The surface at issue on CheD, a probable bacterial chemoreceptor glutamine deamidase, consists of two helical stretches and the loops that follow them. It mixes nonpolar side chains with basic ones and with exposed loop backbone. The binder that covers it is a nanobody of 122 residues.

Target sequence: MSDLILGIGEYGVSKTPGSMVKTYALGSCVAVTMYEPNLKIAGMVHVALPESKLNTAKGEQCPGYFADLGVPLLFKEMVRLGCHARGRGLVVKMLGGAAVMAGNDTFNIGKRNILAVKKILWKLGMGPVAEDVGANYSRTVSLHVDTGLVNVSCPGRGQWQI

Starting nanobody: DVQLVESGGGLVQAGGSLRLSCAASGFTFSDYPTYWGRQAPGKGREWVSGIWGDGSQTAYASSVKGRFTISRDNAKNTLYLQMNNLKPEDTALYYCARDDFDVETGEFYSYWGQGTQVTVSS

Co-folded model of the target and the binder:
Amino acid sequence: MSDLILGIGEYGVSKTPGSMVKTYALGSCVAVTMYEPNLKIAGMVHVALPESKLNTAKGEQCPGYFADLGVPLLFKEMVRLGCHARGRGLVVKMLGGAAVMAGNDTFNIGKRNILAVKKILWKLGMGPVAEDVGANYSRTVSLHVDTGLVNVSCPGRGQWQI
Amino acid sequence: DVQLVESGGGLVQAGGSLRLSCAASGFTFSDYPTYWGRQAPGKGREWVSGIWGDGSQTAYASSVKGRFTISRDNAKNTLYLQMNNLKPEDTALYYCARDDFDVETGEFYSYWGQGTQVTVSS
């Protein structure tokens, strides 16, 4: 029983029964989850910036870092594992994109990430069925492979599901 | 075959209204967001308005917001654009479109109709 832990700019997919796909402490970053409930395929990407043209070298080495590269790559991996090529039946959720309380938020990175992810999902012909985005708190996100439930936690705020 | 066929264009005086239609065939219409674009003579294509497959969300370019209304009837496989308070700068070839993602290549591409001409006289 091994969970898939994703850092900033990483994406991955798991079919391991009883496991989770997890990413920690989203501030301005956005996690996108994709779940296929019949095949029990769970995927996630941890997006840090909206567009790869902002740093093409980084996009080549870590495409999951950018919404415009990472979200399509996650979807492509889901299809490779047996999901519908048009995304039919995929359950999509998005989480994060907070305004950071400390550090530099001059460019509204959280809001820009939220918009970029929605744009890319629209181009893929899909949209999130649930969102937990914005605000000013961090989110740790767990996607359960067996159920597709997404658990969100924040220190001092507790846990909830979407 | 994917087909998108626009109709309802014509000549109209400034301040007037037109309703454009786009008949879709060759794909499951309700599975795809669709949009209207336009191209004035000698200019590039401009995105005008889009709508989700189930009709639950719409978006508009700032130049048409408040004057144009996008809608769809999934039972009739038809996309609509109601255009009110038309201005001479709305003169263009209007086309409907849908985007697609090629899983094999990892690239996006679009299907476009041939368009319907809208001409607004002052």

All structures and all effects on binding here are computed, not measured. Residues are numbered sequentially along each chain, without an antibody numbering scheme. Each candidate is made from the best design so far, initially the starting nanobody, which cannot be placed on the target with confidence.

The first candidate carries p.Phe101Met in CDR3, and its predicted hold on the target is looser. A flexible thioether replaces a rigid aromatic ring. The ring may offer a better packing surface, but neither version docks reliably, so no contact can be held responsible. Phe101 stays.

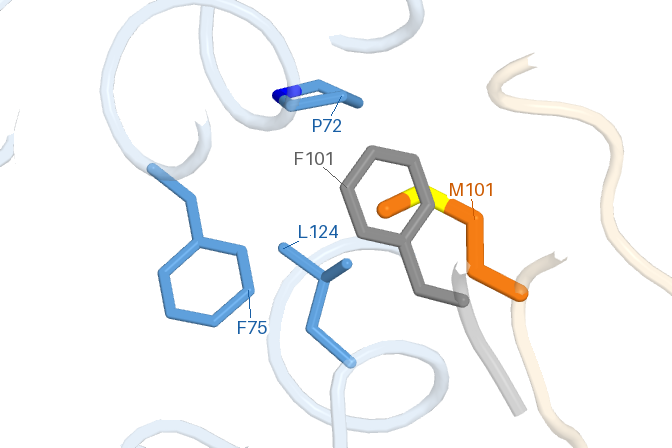
The p.Phe101Met site, with the old side chain in gray, the new one in orange, and target residues Pro72, Phe75 and Leu124 in blue. Dashes in these pictures mark polar contacts in a single prediction; a bond that most other predictions lack is treated as absent in the text.

Introduced into CDR1, p.Tyr32Phe is a neutral change for modelled binding. The mutation removes only a hydroxyl, and the remaining ring rests on target Arg86, a common pairing of an aromatic face with a cationic side chain. The parent's placement is too uncertain for a comparison of contacts, and the mutation is not kept.

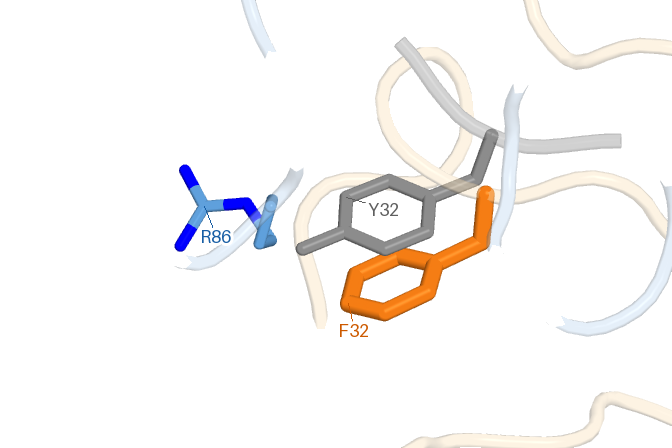
The p.Tyr32Phe site beside target Arg86.

Should the binder carry p.Tyr35Leu/p.Phe108Pro, in CDR1 and CDR3 respectively, its affinity is expected to fall. Two aromatic rings disappear, and proline also restricts the CDR3 backbone. With no dependable complex before or after, and two mutations at once, the cause remains open. Both are dropped.

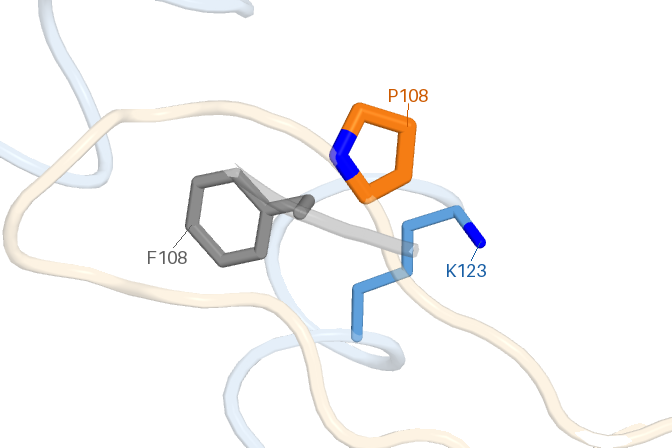
The p.Phe108Pro site near target Lys123, with the old binder superimposed on the new pose.

Set against the starting nanobody, the p.Phe101Ser candidate is predicted to bind more weakly. Its position on the target is again unresolved. Since both small, polar serine and nonpolar methionine fall short, this CDR3 position seems to need more than hydrophobicity, perhaps the size and flatness of the ring, which is retained.

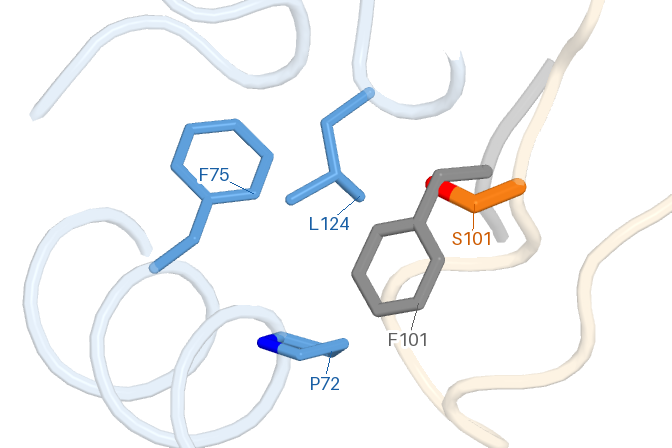
The p.Phe101Ser site with target Pro72, Phe75 and Leu124.

Following p.Phe108Met, the nanobody is computed to bind more weakly. This time the CDR3 phenylalanine changes alone, which suggests that its ring has value of its own, although there are no trustworthy contacts to show why. The starting nanobody remains the best design so far.

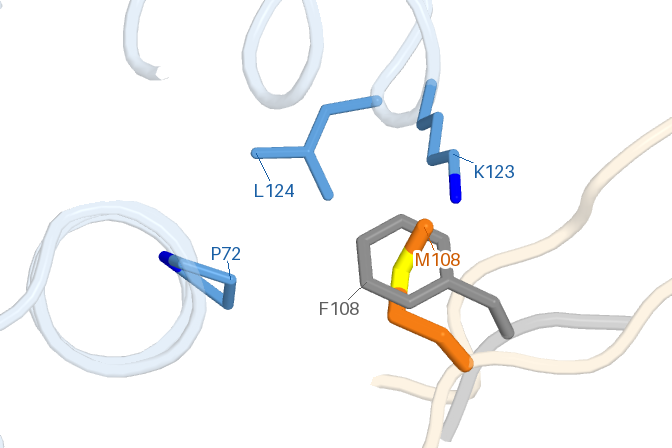
The p.Phe108Met site with target Pro72, Lys123 and Leu124.

In the prediction, p.Asp100Lys appears to be neutral. Reversing a CDR3 charge might be expected to matter near a basic surface, but neither form settles into a credible complex, so the result says little about electrostatics. Asp100 is left in place.

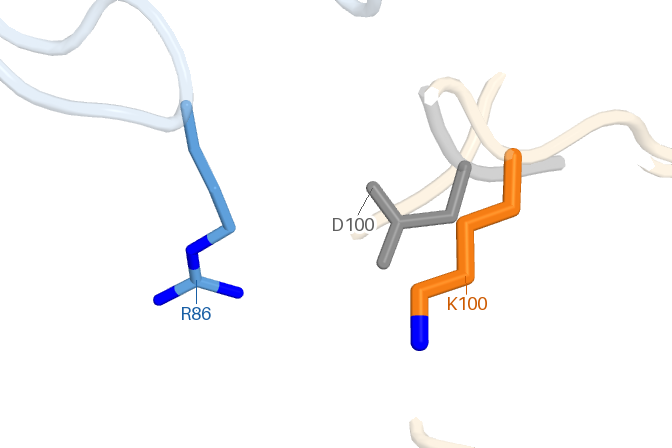
The p.Asp100Lys site with target Arg86.

The next mutation is p.Gly106Ala, also in CDR3, and the predicted hold is tighter. The nanobody can now be placed, with Ala106 just grazing the helical target residues Pro72, Leu73 and Lys76. Such light contact is unlikely to be the whole explanation. Alanine allows fewer backbone conformations than glycine and may steady the loop. The mutation is carried forward.

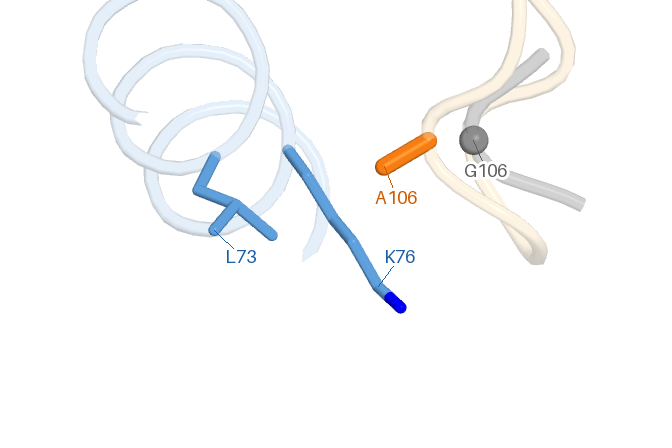
The p.Gly106Ala site with target Leu73 and Lys76.

Added to the Ala106 design, p.Pro33Ser/p.Trp52Leu is an improvement for modelled binding. In CDR1, Pro33 sits against target Gly125, whereas Ser33 only brushes Trp122, Gly125 and Met126. In CDR2, Trp52 covers target Trp122, Met126 and Gly127, and the smaller Leu52 keeps Trp122 and Met126. Binder Gln57 now lies on Gly127 and forms a hydrogen bond to the backbone of target Pro128. Removing bulk may let CDR2 settle against this target loop, though neither mutation can be credited alone. Both are kept.

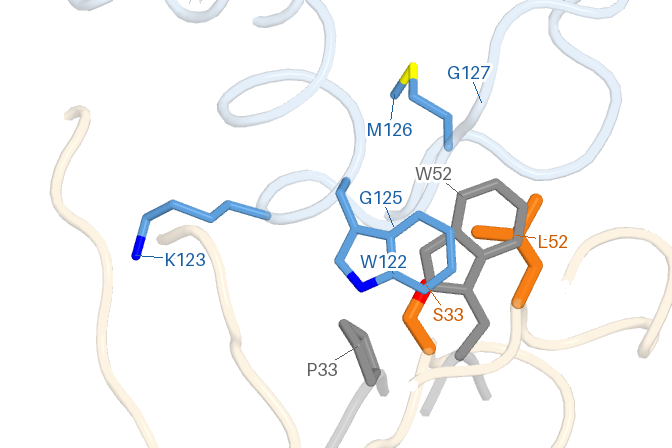
The p.Pro33Ser/p.Trp52Leu sites with target Trp122, Lys123, Gly125, Met126 and Gly127.

Should this design also carry p.Ile51Val, its affinity is expected to rise. The CDR2 side chain becomes one carbon smaller while remaining branched and nonpolar. Both residues make only glancing contact with target Trp122, so the contacts do not explain the gain. Val51 joins the best design so far.

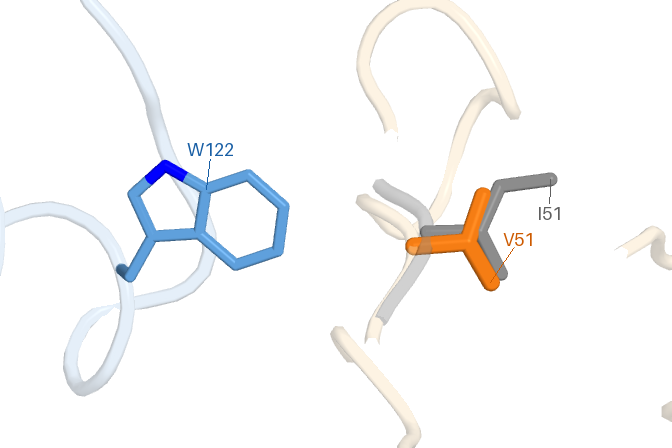
The p.Ile51Val site near target Trp122.

Compared with that design, the p.Phe108Leu candidate is predicted to bind far more weakly. In CDR3, Phe108 spans both helical stretches, touching target Pro72 on one and Lys123 and Leu124 on the other. Leucine reaches only Lys123, and the salt bridge from binder Asp99 to that lysine is lost as well. The ring probably fills a space that leucine cannot and may help position the lysine, a reading consistent with the earlier methionine result. Phe108 is retained.

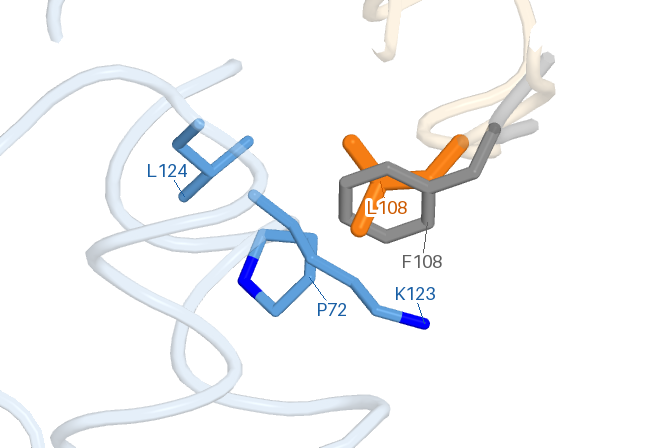
The p.Phe108Leu site with target Pro72, Lys123 and Leu124.

Following p.Asp31Tyr/p.Gln57His, computed binding is weaker. In CDR1, Asp31 lies against target Arg86 and forms a salt bridge with Arg88. Tyrosine spreads over His84, Arg86 and Arg88, but replaces the charge pair with a hydrogen bond. In CDR2, His57 gives up the bond to the target's Pro128 backbone and merely skims Trp122. The bridge between binder Asp99 and target Lys123 also disappears. The added packing apparently fails to repay these polar losses, but the blame cannot be divided, and neither mutation is kept.

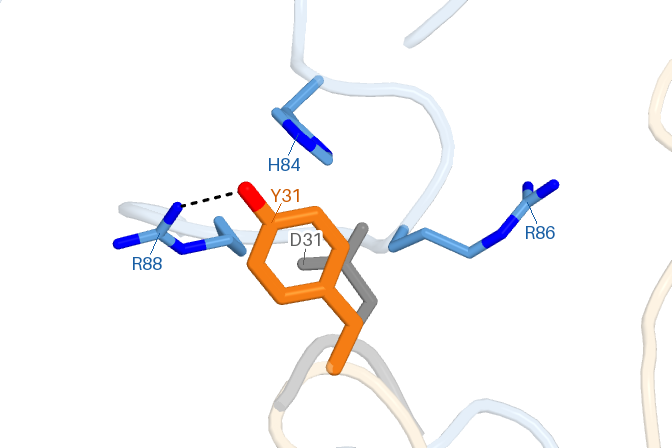
The p.Asp31Tyr site with target His84, Arg86 and Arg88.

On its own, p.Gln57Tyr appears to compromise predicted binding. Tyrosine leans on target Trp122, but the hydrogen bond to the Pro128 backbone is gone, and binder Asp99 again loses its bridge to target Lys123. Glutamine's slender, flexible amide seems better suited to reaching the loop backbone than a ring is, and Gln57 stays.

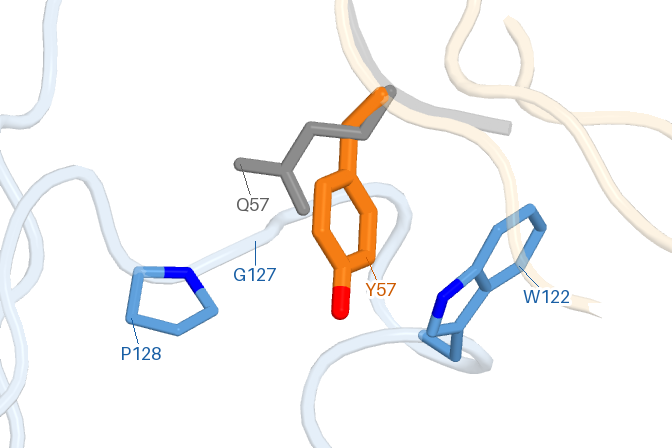
The p.Gln57Tyr site with target Trp122, Gly127 and Pro128.

With p.Gly50Pro in CDR2, the modelled hold on the target is tighter. Glycine, having no side chain, scarcely reaches target Trp122, whereas proline sets its ring against the tryptophan. Elsewhere, framework Trp47 gains contact with target Lys119, and binder Asp99 packs against target Lys123. Proline plausibly fills a gap beside the indole while stiffening the local backbone. This candidate becomes the best design so far.

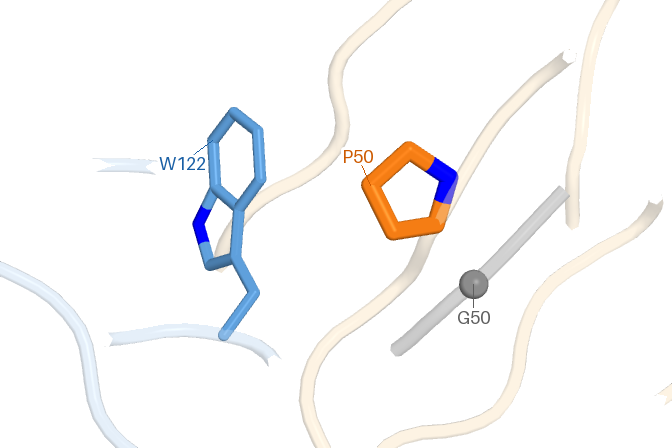
The p.Gly50Pro site beside target Trp122.

Introduced into the Pro50 design, p.Gln57Tyr is a setback for predicted binding. Glutamine here both rests on target Gly127 and bonds to the Pro128 backbone, and tyrosine exchanges these for contact with Trp122. No accompanying salt bridge loss is seen this time, which strengthens the inference that the loop contacts matter in themselves. Gln57 is again retained.

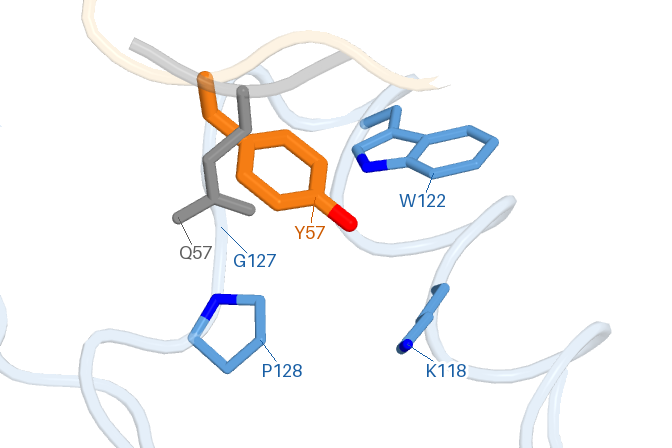
The p.Gln57Tyr site with target Lys118, Trp122, Gly127 and Pro128.

Should the binder carry p.Ser33Asp in CDR1, its affinity is expected to fall sharply. Serine lightly touches target Trp122, Gly125 and Met126, and with aspartate the nanobody can no longer be placed reliably. None of these neighbours offers a positive charge, so the cost of burying an unpaired carboxylate is a likely cause. Ser33 stays.

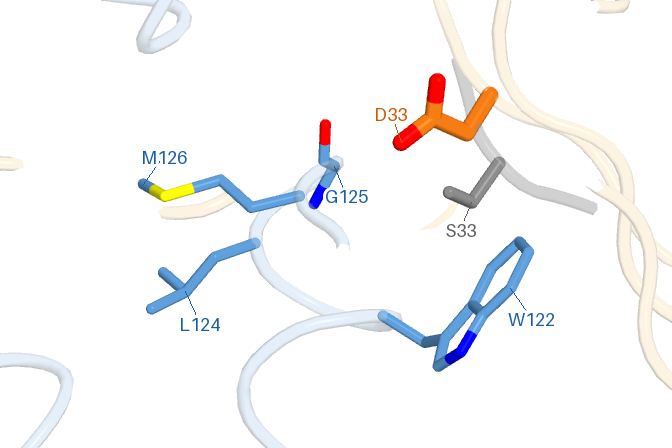
The p.Ser33Asp site with target Trp122, Leu124, Gly125 and Met126.

The p.Tyr32Asn candidate and the best design so far are predicted to bind about equally. In CDR1, Tyr32 lies against target Arg86, while the shorter asparagine finds no lasting partner. Together with the neutral phenylalanine result, this suggests that neither the hydroxyl nor the ring contributes much. The mutation is not adopted.

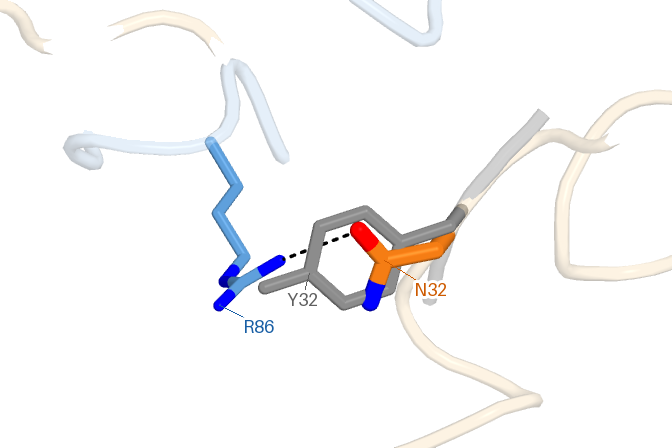
The p.Tyr32Asn site with target Arg86.

The best design overall carries p.Pro33Ser/p.Gly50Pro/p.Ile51Val/p.Trp52Leu/p.Gly106Ala. Its predicted binding is far better than that of the starting nanobody, although its interface is modelled with only moderate confidence.

Final nanobody: DVQLVESGGGLVQAGGSLRLSCAASGFTFSDYSTYWGRQAPGKGREWVSPVLGDGSQTAYASSVKGRFTISRDNAKNTLYLQMNNLKPEDTALYYCARDDFDVETAEFYSYWGQGTQVTVSS

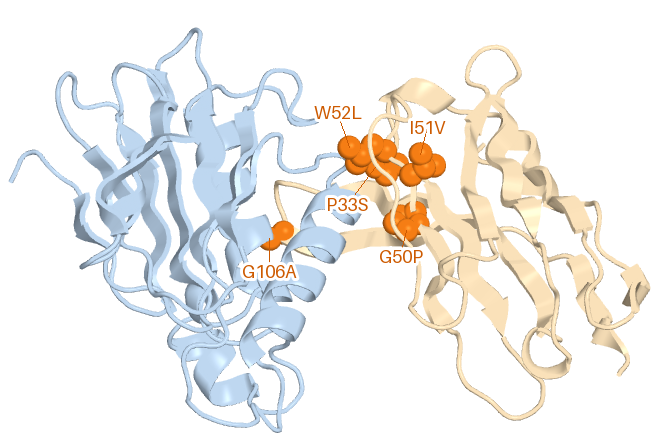
The whole final complex, with the target in pale blue, the binder in pale orange and the side chains that differ from the start as orange spheres.

On the target's helices, the predictions favor aromatic rings from CDR3. Phe101 covers target Pro72, Phe75 and Leu124, while Phe108 covers Pro72, Lys123 and Leu124, and every candidate that replaces either ring fares worse. Around them, binder Asp99 pairs with target Lys123, Val103 rests on target Val79, and Glu104 makes a backbone hydrogen bond with target Lys76, although these binder positions are untested. Alanine is preferred to glycine at binder position 106.

Around target Trp122, the favored design gathers nonpolar side chains: framework Trp47 and the compact Pro50, Leu52 and Ala59 of CDR2, with valine preferred to isoleucine at 51. Binder position 57 does best with a glutamine that reaches the backbone of the adjoining target loop, while position 32 is tolerant. The predictions argue against giving up either CDR3 ring at 101 or 108, placing a negative charge at 33, and trading the hydrogen bond of Gln57 for more aromatic contact.